User: What surface does this minibinder cover on its target, a WXG100 family type VII secretion target protein from Clostridia?

Target: MAKASADSEAIRNFSRQVKQYVTQQETLITKLKSQYSTAGSQWNDLQYQKFGQALGELEKTIKKTAPEFLEYSKKLDTKAKQIDVYLGK

Starting binder: SDDEKKRKKFVKKIAKNAIPTMKEILKLLKDLIKAIINLVKNLGDDDKKSKKKADKMIDTLKEIKDLTEDAIDYAKEIVKLL

The predicted pose of the binder on its target:
């Protein structure tokens, strides 16, 4: 009984952490993109171009995977609700 | 030229300021990986589908970590060179 209640709470806590992760990572990558863009195209050094390319790949990957993580979070919220219903909560 | 010196100083400052932001990204990745490991402890032994998804999420987070570390390395090189 106590373990089943803790499992539901642990699942919900993780779902909140996924949502917070997605929001916070999107904020950070947007900040990075803004920081990079502020230098503009005035600097064409190879190292700066490689930095920009690395940030582009990072942004692409974070944004591509965010909906997958959020969908899993939604499924976990449903599971936690089902556990609570089964236990009469 | 004076313009080139100004641009170098500005680019160096941008790279230097980006490093803490990228380290925050790494912290979020580390924290979520820890949370996934803890979630797996709360899944039943017969919940293979959820455990496979947890493993896939960890693999994705490690990919993002590698990309972030690459970006940090480039930023550090800019700071060092300029």
């Amino acid at each position: 009984m106590a373990k089943a209640s803790a499992d539901s709470e642990a699942i919900r806590n993780f779902s909140r952490q996924v949502k917070q992760y997605v929001t916070q990572q999107e904020t950070l990558i947007t900040k990075l993109k803004s920081q990079y863009s502020t230098a503009g195209s005035q600097w064409n050094d190879l190292q700066y171009q490689k930095f920009g390319q690395a940030l582009g790949e990072l942004e692409k990957t974070i944004k591509k995977t965010a909906p997958e993580f959020l969908e899993y979070s939604k499924k976990l919220d449903t599971k936690a609700k089902q556990i609570d219903v089964y236990l009469g909560k | 030229s004076d313009d080139e010196k100004k641009r170098k100083k500005f680019v160096k400052k941008i790279a230097k300021n980006a490093i803490p932001t990228m380290k925050e990204i790494l912290k979020l990745l580390k924290d979520l990986i820890k949370a996934i490991i803890n979630l797996v402890k709360n899944l039943g032994d017969d919940d293979k589908k959820s455990k496979k998804k947890a493993d896939k999420m960890i693999d994705t987070l490690k990919e993002i970590k590698d990309l972030t570390e690459d970006a940090i390395d480039y930023a550090k090189e800019i700071v060092k060179l300029l």

Expert: Its two helices cover a long, largely hydrophobic face of the target's helices, running from F14 and Y72 past Y21 to F51 and the loop bearing W43. All structures and outcomes here come from computation, with no affinity measured.

User: The starting design is the current lead. The first trial is T21Y+M57I. Binder T21 touches target L28, K31 and L32, and binder M57 touches target F69 and Y72. What happens?

Expert: Computed binding goes down sharply, and the binder shifts. Y21 keeps only target L28, and I57 only Y72. The ring may be too bulky, or isoleucine too short.

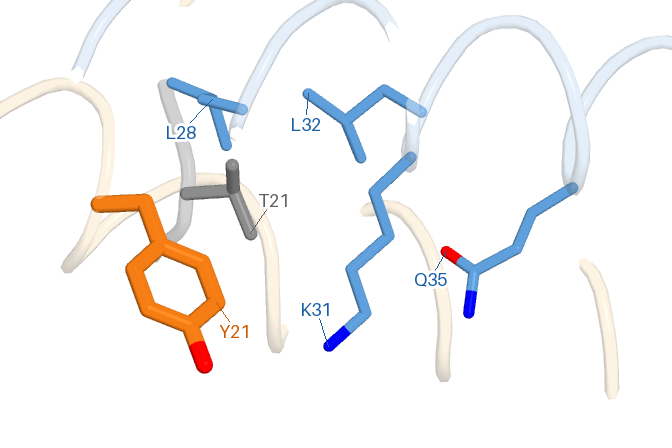
T21Y beside target L28, K31 and L32, with the old side chain gray, the new one orange and target residues blue. Each close-up shows one of several predicted models, with close polar atoms joined by dashes; the description keeps to bonds found in a majority of the models.

User: What about I14T+Y74A? I14 rests on target Q35 and A39, and Y74 on K50, F51 and A54.

Expert: Predicted affinity holds steady. T14 keeps both partners while A74 retains just F51, so the tyrosine ring seems dispensable.

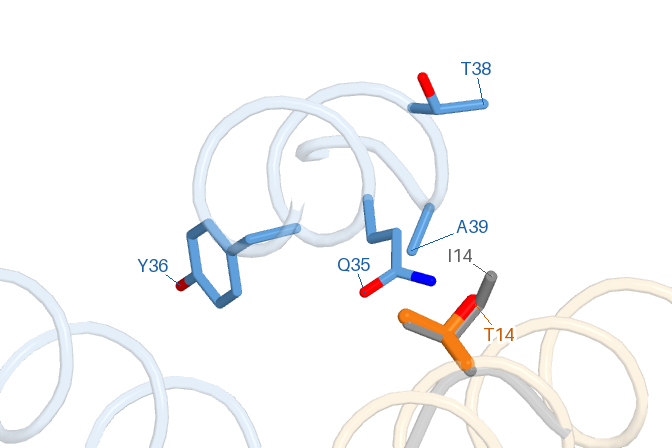
I14T with target Q35 and A39.

User: And I14V+A54N? Binder A54 only grazes target Y72.

Expert: The model sees little difference. V14 meets target A39 and Y48, and N54 hydrogen-bonds to Y72. Position 14 apparently accepts smaller branched residues.

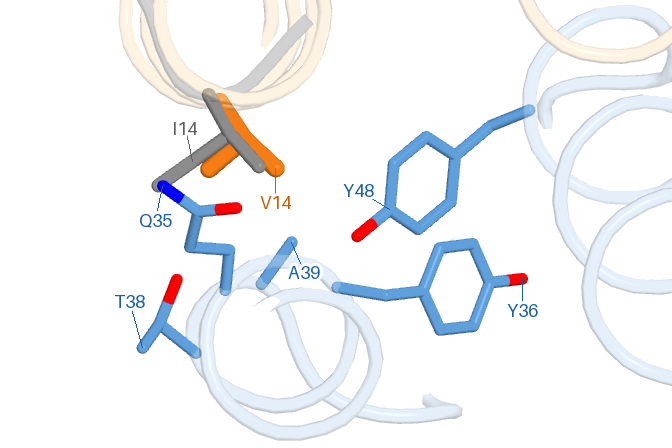
I14V near target Q35, A39 and Y48.

User: Next is T21V+K53R. T21 has those three partners, and K53 lies against target Y72, near the positive K75.

Expert: Computed binding stays level. Valine, shaped much like threonine, keeps all three contacts, and R53 stays on Y72.

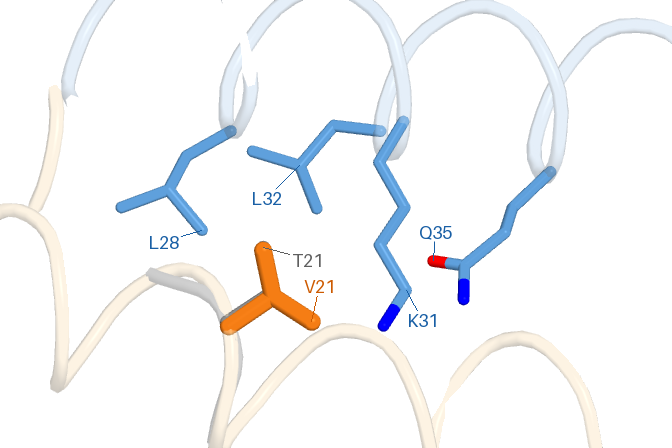
T21V among target L28, K31 and L32.

User: R7Q+K8L changes residues touching target Q42 and W43, respectively. How does it fare?

Expert: It is predicted to weaken binding. The binder sits differently, with Q7 hydrogen-bonded to target K79 and L8 against D7. The original loop contacts may help position it.

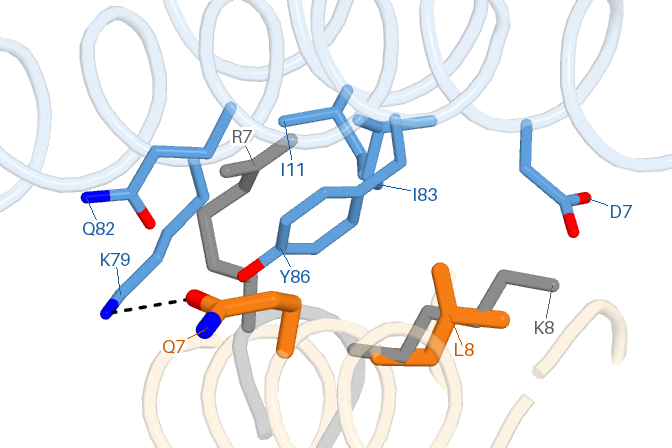
R7Q+K8L near target D7, K79 and I83, with the earlier binder superimposed.

User: Take F10H+A71W. F10 contacts target T38 and A39, while A71 brushes F51, A54 and L55.

Expert: This variant is far less likely to bind, by the model, which finds no reliable placement for it. Tryptophan may crowd the helices, though histidine could also contribute.

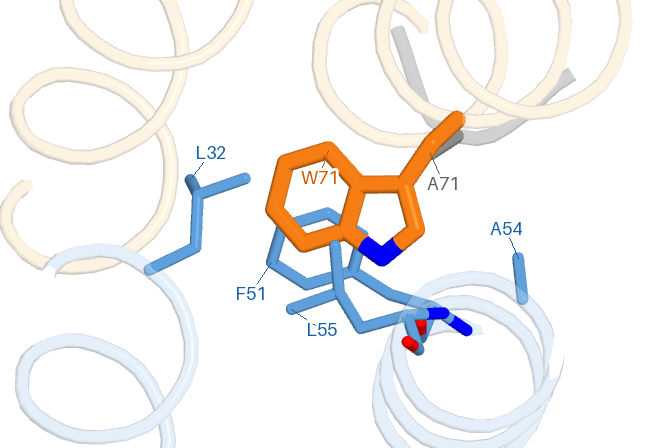
A71W overlaid on the earlier complex, beside target F51, A54 and L55.

User: What of M22A+L67V? M22 meets target L32 and F51, and L67 meets E57, L58 and T61.

Expert: Predicted affinity decreases. A22 scarcely reaches target L32, and V67 loses T61. Shortening both side chains probably loosens the packing.

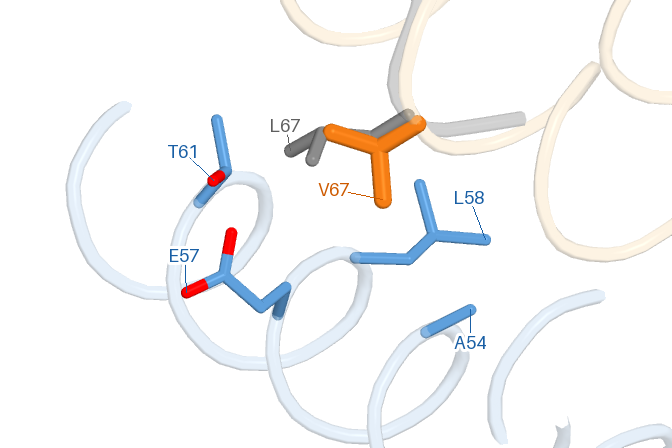
L67V beside target E57, L58 and T61.

User: Now I14K+L43K. I14 sits on target Q35 and A39, and L43 hardly touches K79.

Expert: Computed binding falls steeply. The binder docks another way, with K14 by target Y72 and K75, and K43 on W43. Charge may suit position 14 poorly, but neither lysine is tested alone.

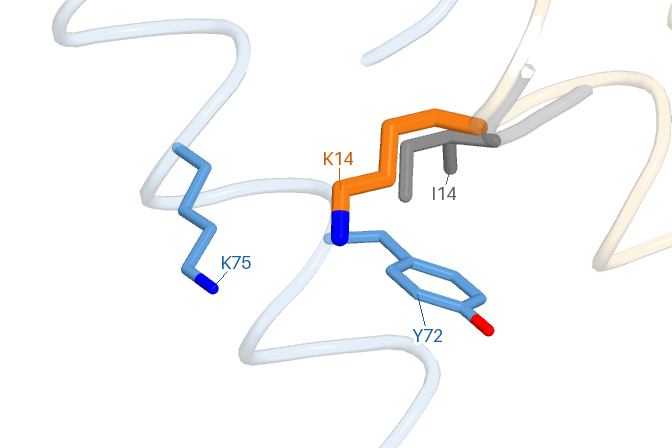
I14K near target Y72 and K75, with the earlier binder superimposed.

User: How about F10W+L28I? F10 lies on target T38 and A39, and binder L28 on target Y21, Q24, Q25 and L28.

Expert: Predicted affinity barely moves. W10 keeps A39, and I28 keeps all but target L28. Both swaps roughly preserve the chemistry.

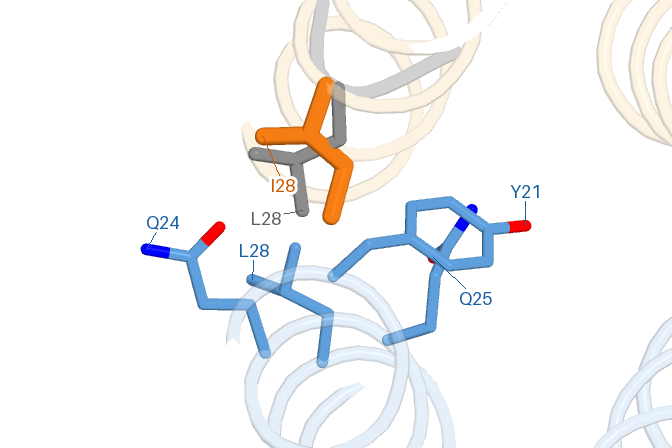
L28I with target Y21, Q24, Q25 and L28.

User: In N17S+E77Q, N17 skims target Q35 and E77 touches Q47. Does that matter?

Expert: Computed binding is about the same. S17 hydrogen-bonds to Q35 while Q77 eases away from Q47, perhaps an even trade.

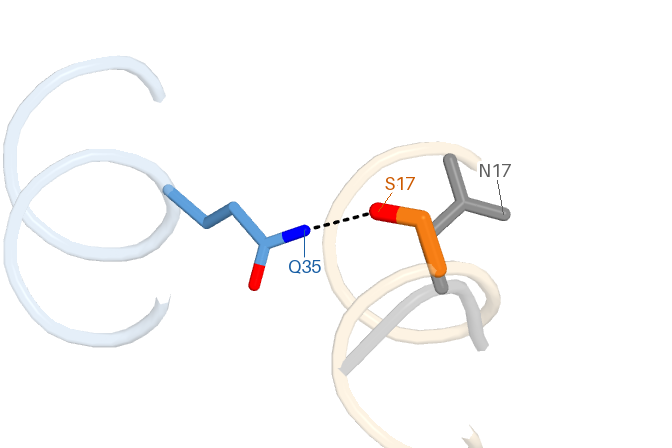
N17S beside target Q35.

User: And N17K+I78V? N17 has that faint contact, and I78 nestles against target Q47, Y48 and F51.

Expert: The pair is predicted to weaken binding greatly. K17 still only skims Q35, but V78 loses Y48 and F51 and barely reaches Q47. Losing that packing with nothing in exchange is the likelier cause.

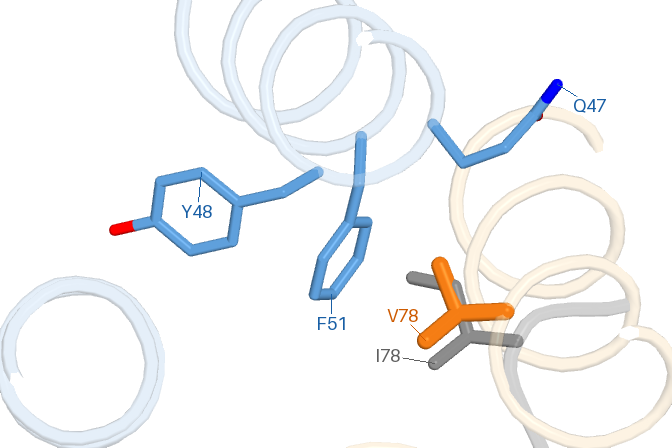
I78V near target Q47, Y48 and F51.

User: Consider L28N+L29T. Both leucines touch target Y21, and binder L28 also meets target Q24, Q25 and L28.

Expert: Predicted affinity increases, making this the current lead. Both new residues stay against Y21, with N28 hydrogen-bonding to Q24 and Q25, and T29 to Y21 and Q25. Small polar groups plausibly satisfy the target's amides and hydroxyl as leucine cannot.

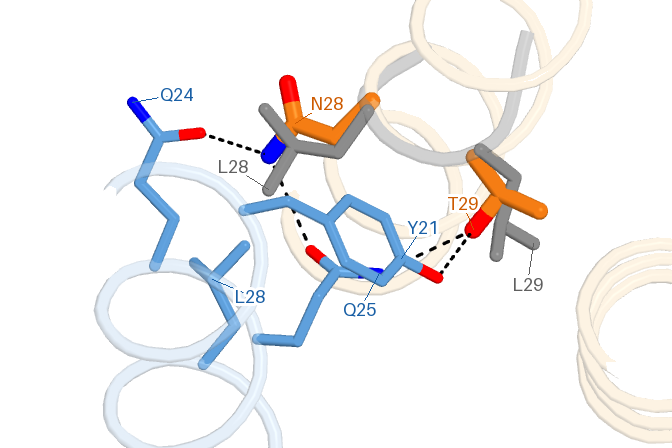
L28N+L29T with target Y21, Q24 and Q25.

User: On that lead comes S50L+I78N. S50 grazes target Y72 and K79, and I78 contacts Q47, Y48 and F51.

Expert: By the model, it is more likely to bind, so it becomes the current lead. L50 settles against target Y72, L76 and K79, and N78 hydrogen-bonds to the backbone of Q47 and Y48. Leucine may fill a gap while asparagine, unlike valine, replaces lost packing with polar bonds. Their shares cannot be separated.

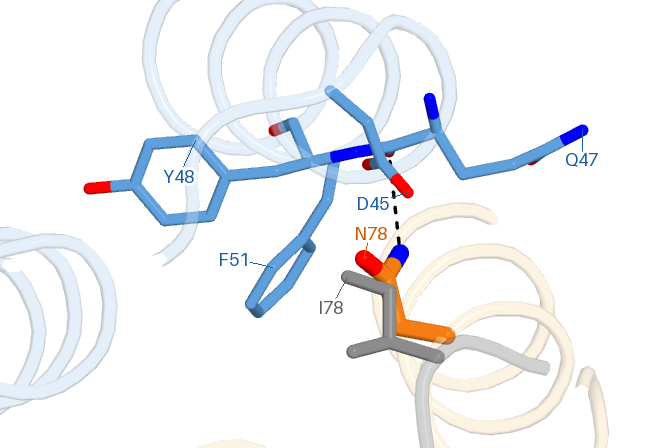
I78N beside target Q47, Y48 and F51.

User: What does M57Y+L61K do? M57 now touches target V18, F69 and Y72, and L61 touches Y21 and F69.

Expert: Computed binding goes down. Y57 gives up V18 and hydrogen-bonds to the target's E68 backbone, while K61 keeps both partners. A charge among aromatic rings may be costly, or methionine's flexibility may be missed.

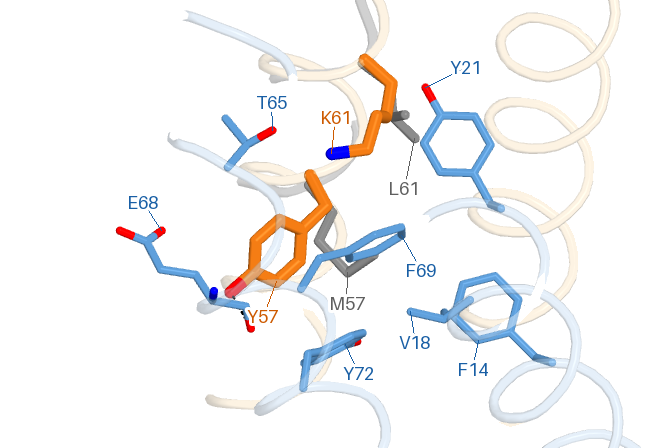
M57Y+L61K among target V18, Y21, E68, F69 and Y72.

User: Then L32E+L61Y? Binder L32 contacts target F14, Q17, V18, Y21 and F69, and L61 shares the last two.

Expert: Predicted affinity is essentially unchanged. E32 keeps Y21 and hydrogen-bonds to Q17, and Y61 retains both rings. The new bond and larger side chain may offset the lost packing.

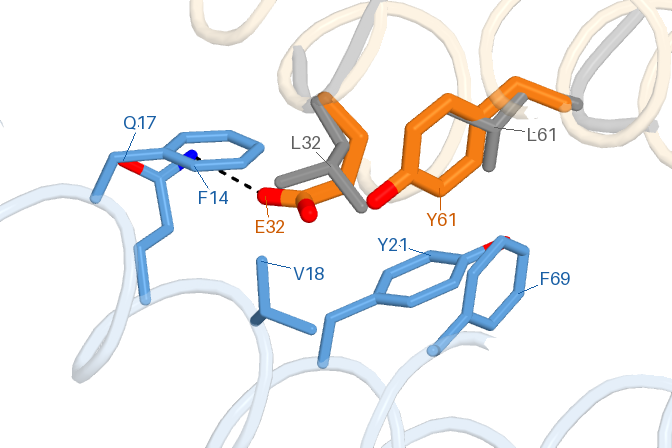
L32E+L61Y near target Q17, Y21 and F69.

User: Next, I36Y+A75D. I36 rests on target F14, and A75 on F51.

Expert: This one is less likely to bind, by the model. Y36 adds target V18, F69 and Y72, while D75 remains on F51. Burying a carboxylate there may outweigh the extra contacts, or tyrosine may crowd its site.

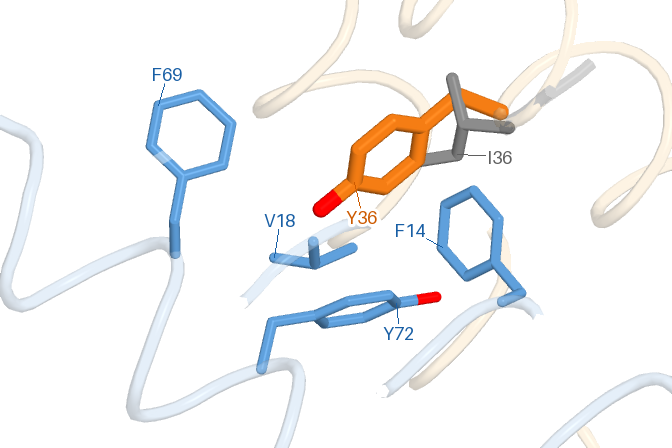
I36Y among target F14, V18, F69 and Y72.

User: What about D46N+Y74K? D46 brushes target K79, and Y74 covers K50, F51 and A54.

Expert: Computed binding hardly changes. N46 has no lasting partner and K74 keeps only F51, again suggesting that the ring is optional.

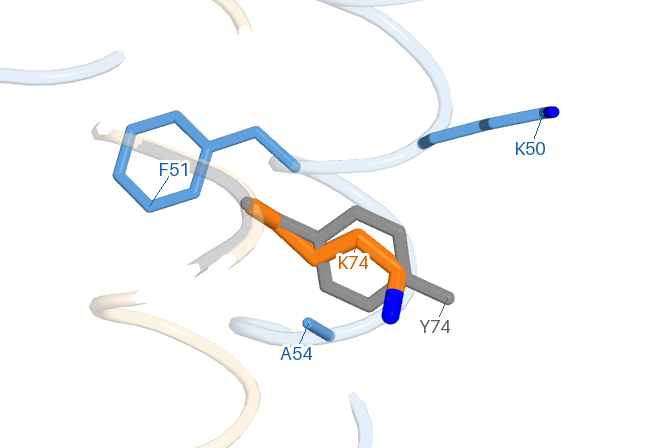
Y74K beside target K50, F51 and A54.

User: And R7Q+K13L? R7 now touches target W43, and K13 touches T38 and A39.

Expert: The model rates binding about equal, and both keep their partners. Tolerance of R7Q here casts suspicion on K8L earlier, although the lead differs.

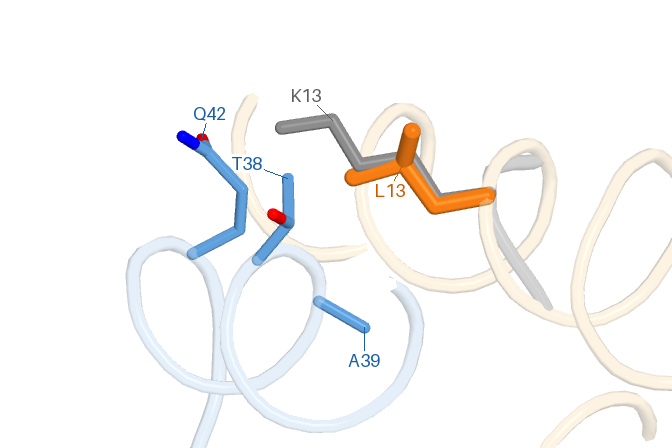
K13L near target T38 and A39.

User: How does A18V+D47K fare? A18 touches target F51, and D47 forms a salt bridge with K79.

Expert: Predicted affinity stays similar. V18 adds target Q35, and K47 pairs with target D7 instead, so one salt bridge may substitute for another.

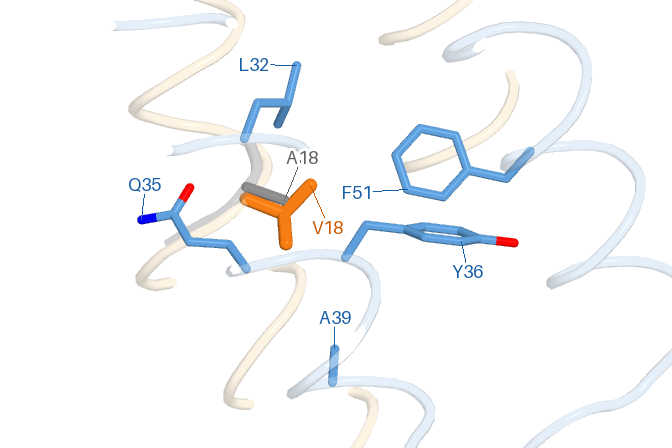
A18V with target Q35 and F51.

User: Which design is best overall, and what does this target want?

Expert: The best predicted binder carries L28N+L29T+S50L+I78N and has a confidently modelled interface.

Final binder: SDDEKKRKKFVKKIAKNAIPTMKEILKNTKDLIKAIINLVKNLGDDDKKLKKKADKMIDTLKEIKDLTEDAIDYAKENVKLL

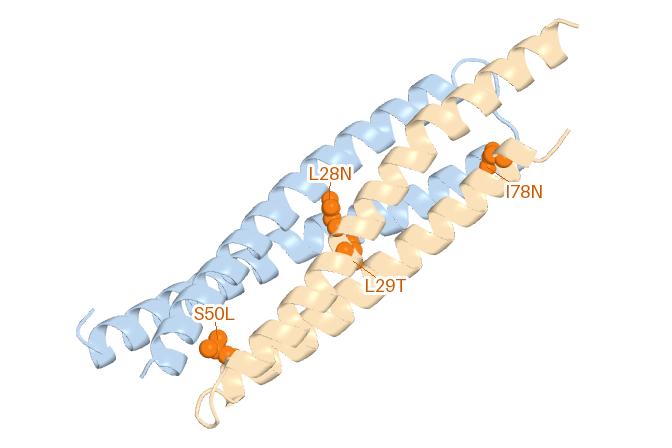
The whole final complex, with the target pale blue, the binder pale orange and side chains changed from the start as orange spheres.

The predictions favor hydrophobic packing interspersed with well-placed hydrogen bonds, though paired mutations leave individual roles inferred. Binder M22 and A75 suit target F51, L67 suits L58, and L50, M57 and L61 suit the patch around target F69 and Y72, with tyrosine also accepted at 61. Small polar residues fit at binder 28 and 29, facing target Y21 and Q25, and asparagine fits at 78, facing the Q47 and Y48 backbone. Binder 14 and 21 take compact, uncharged branched residues, while 13, 47 and 74 are permissive.

The predictions argue against bulky rings at binder 21 and 71, new charges at 14, 61 and 75, and shortening 22, 67 or 78 without a replacement interaction.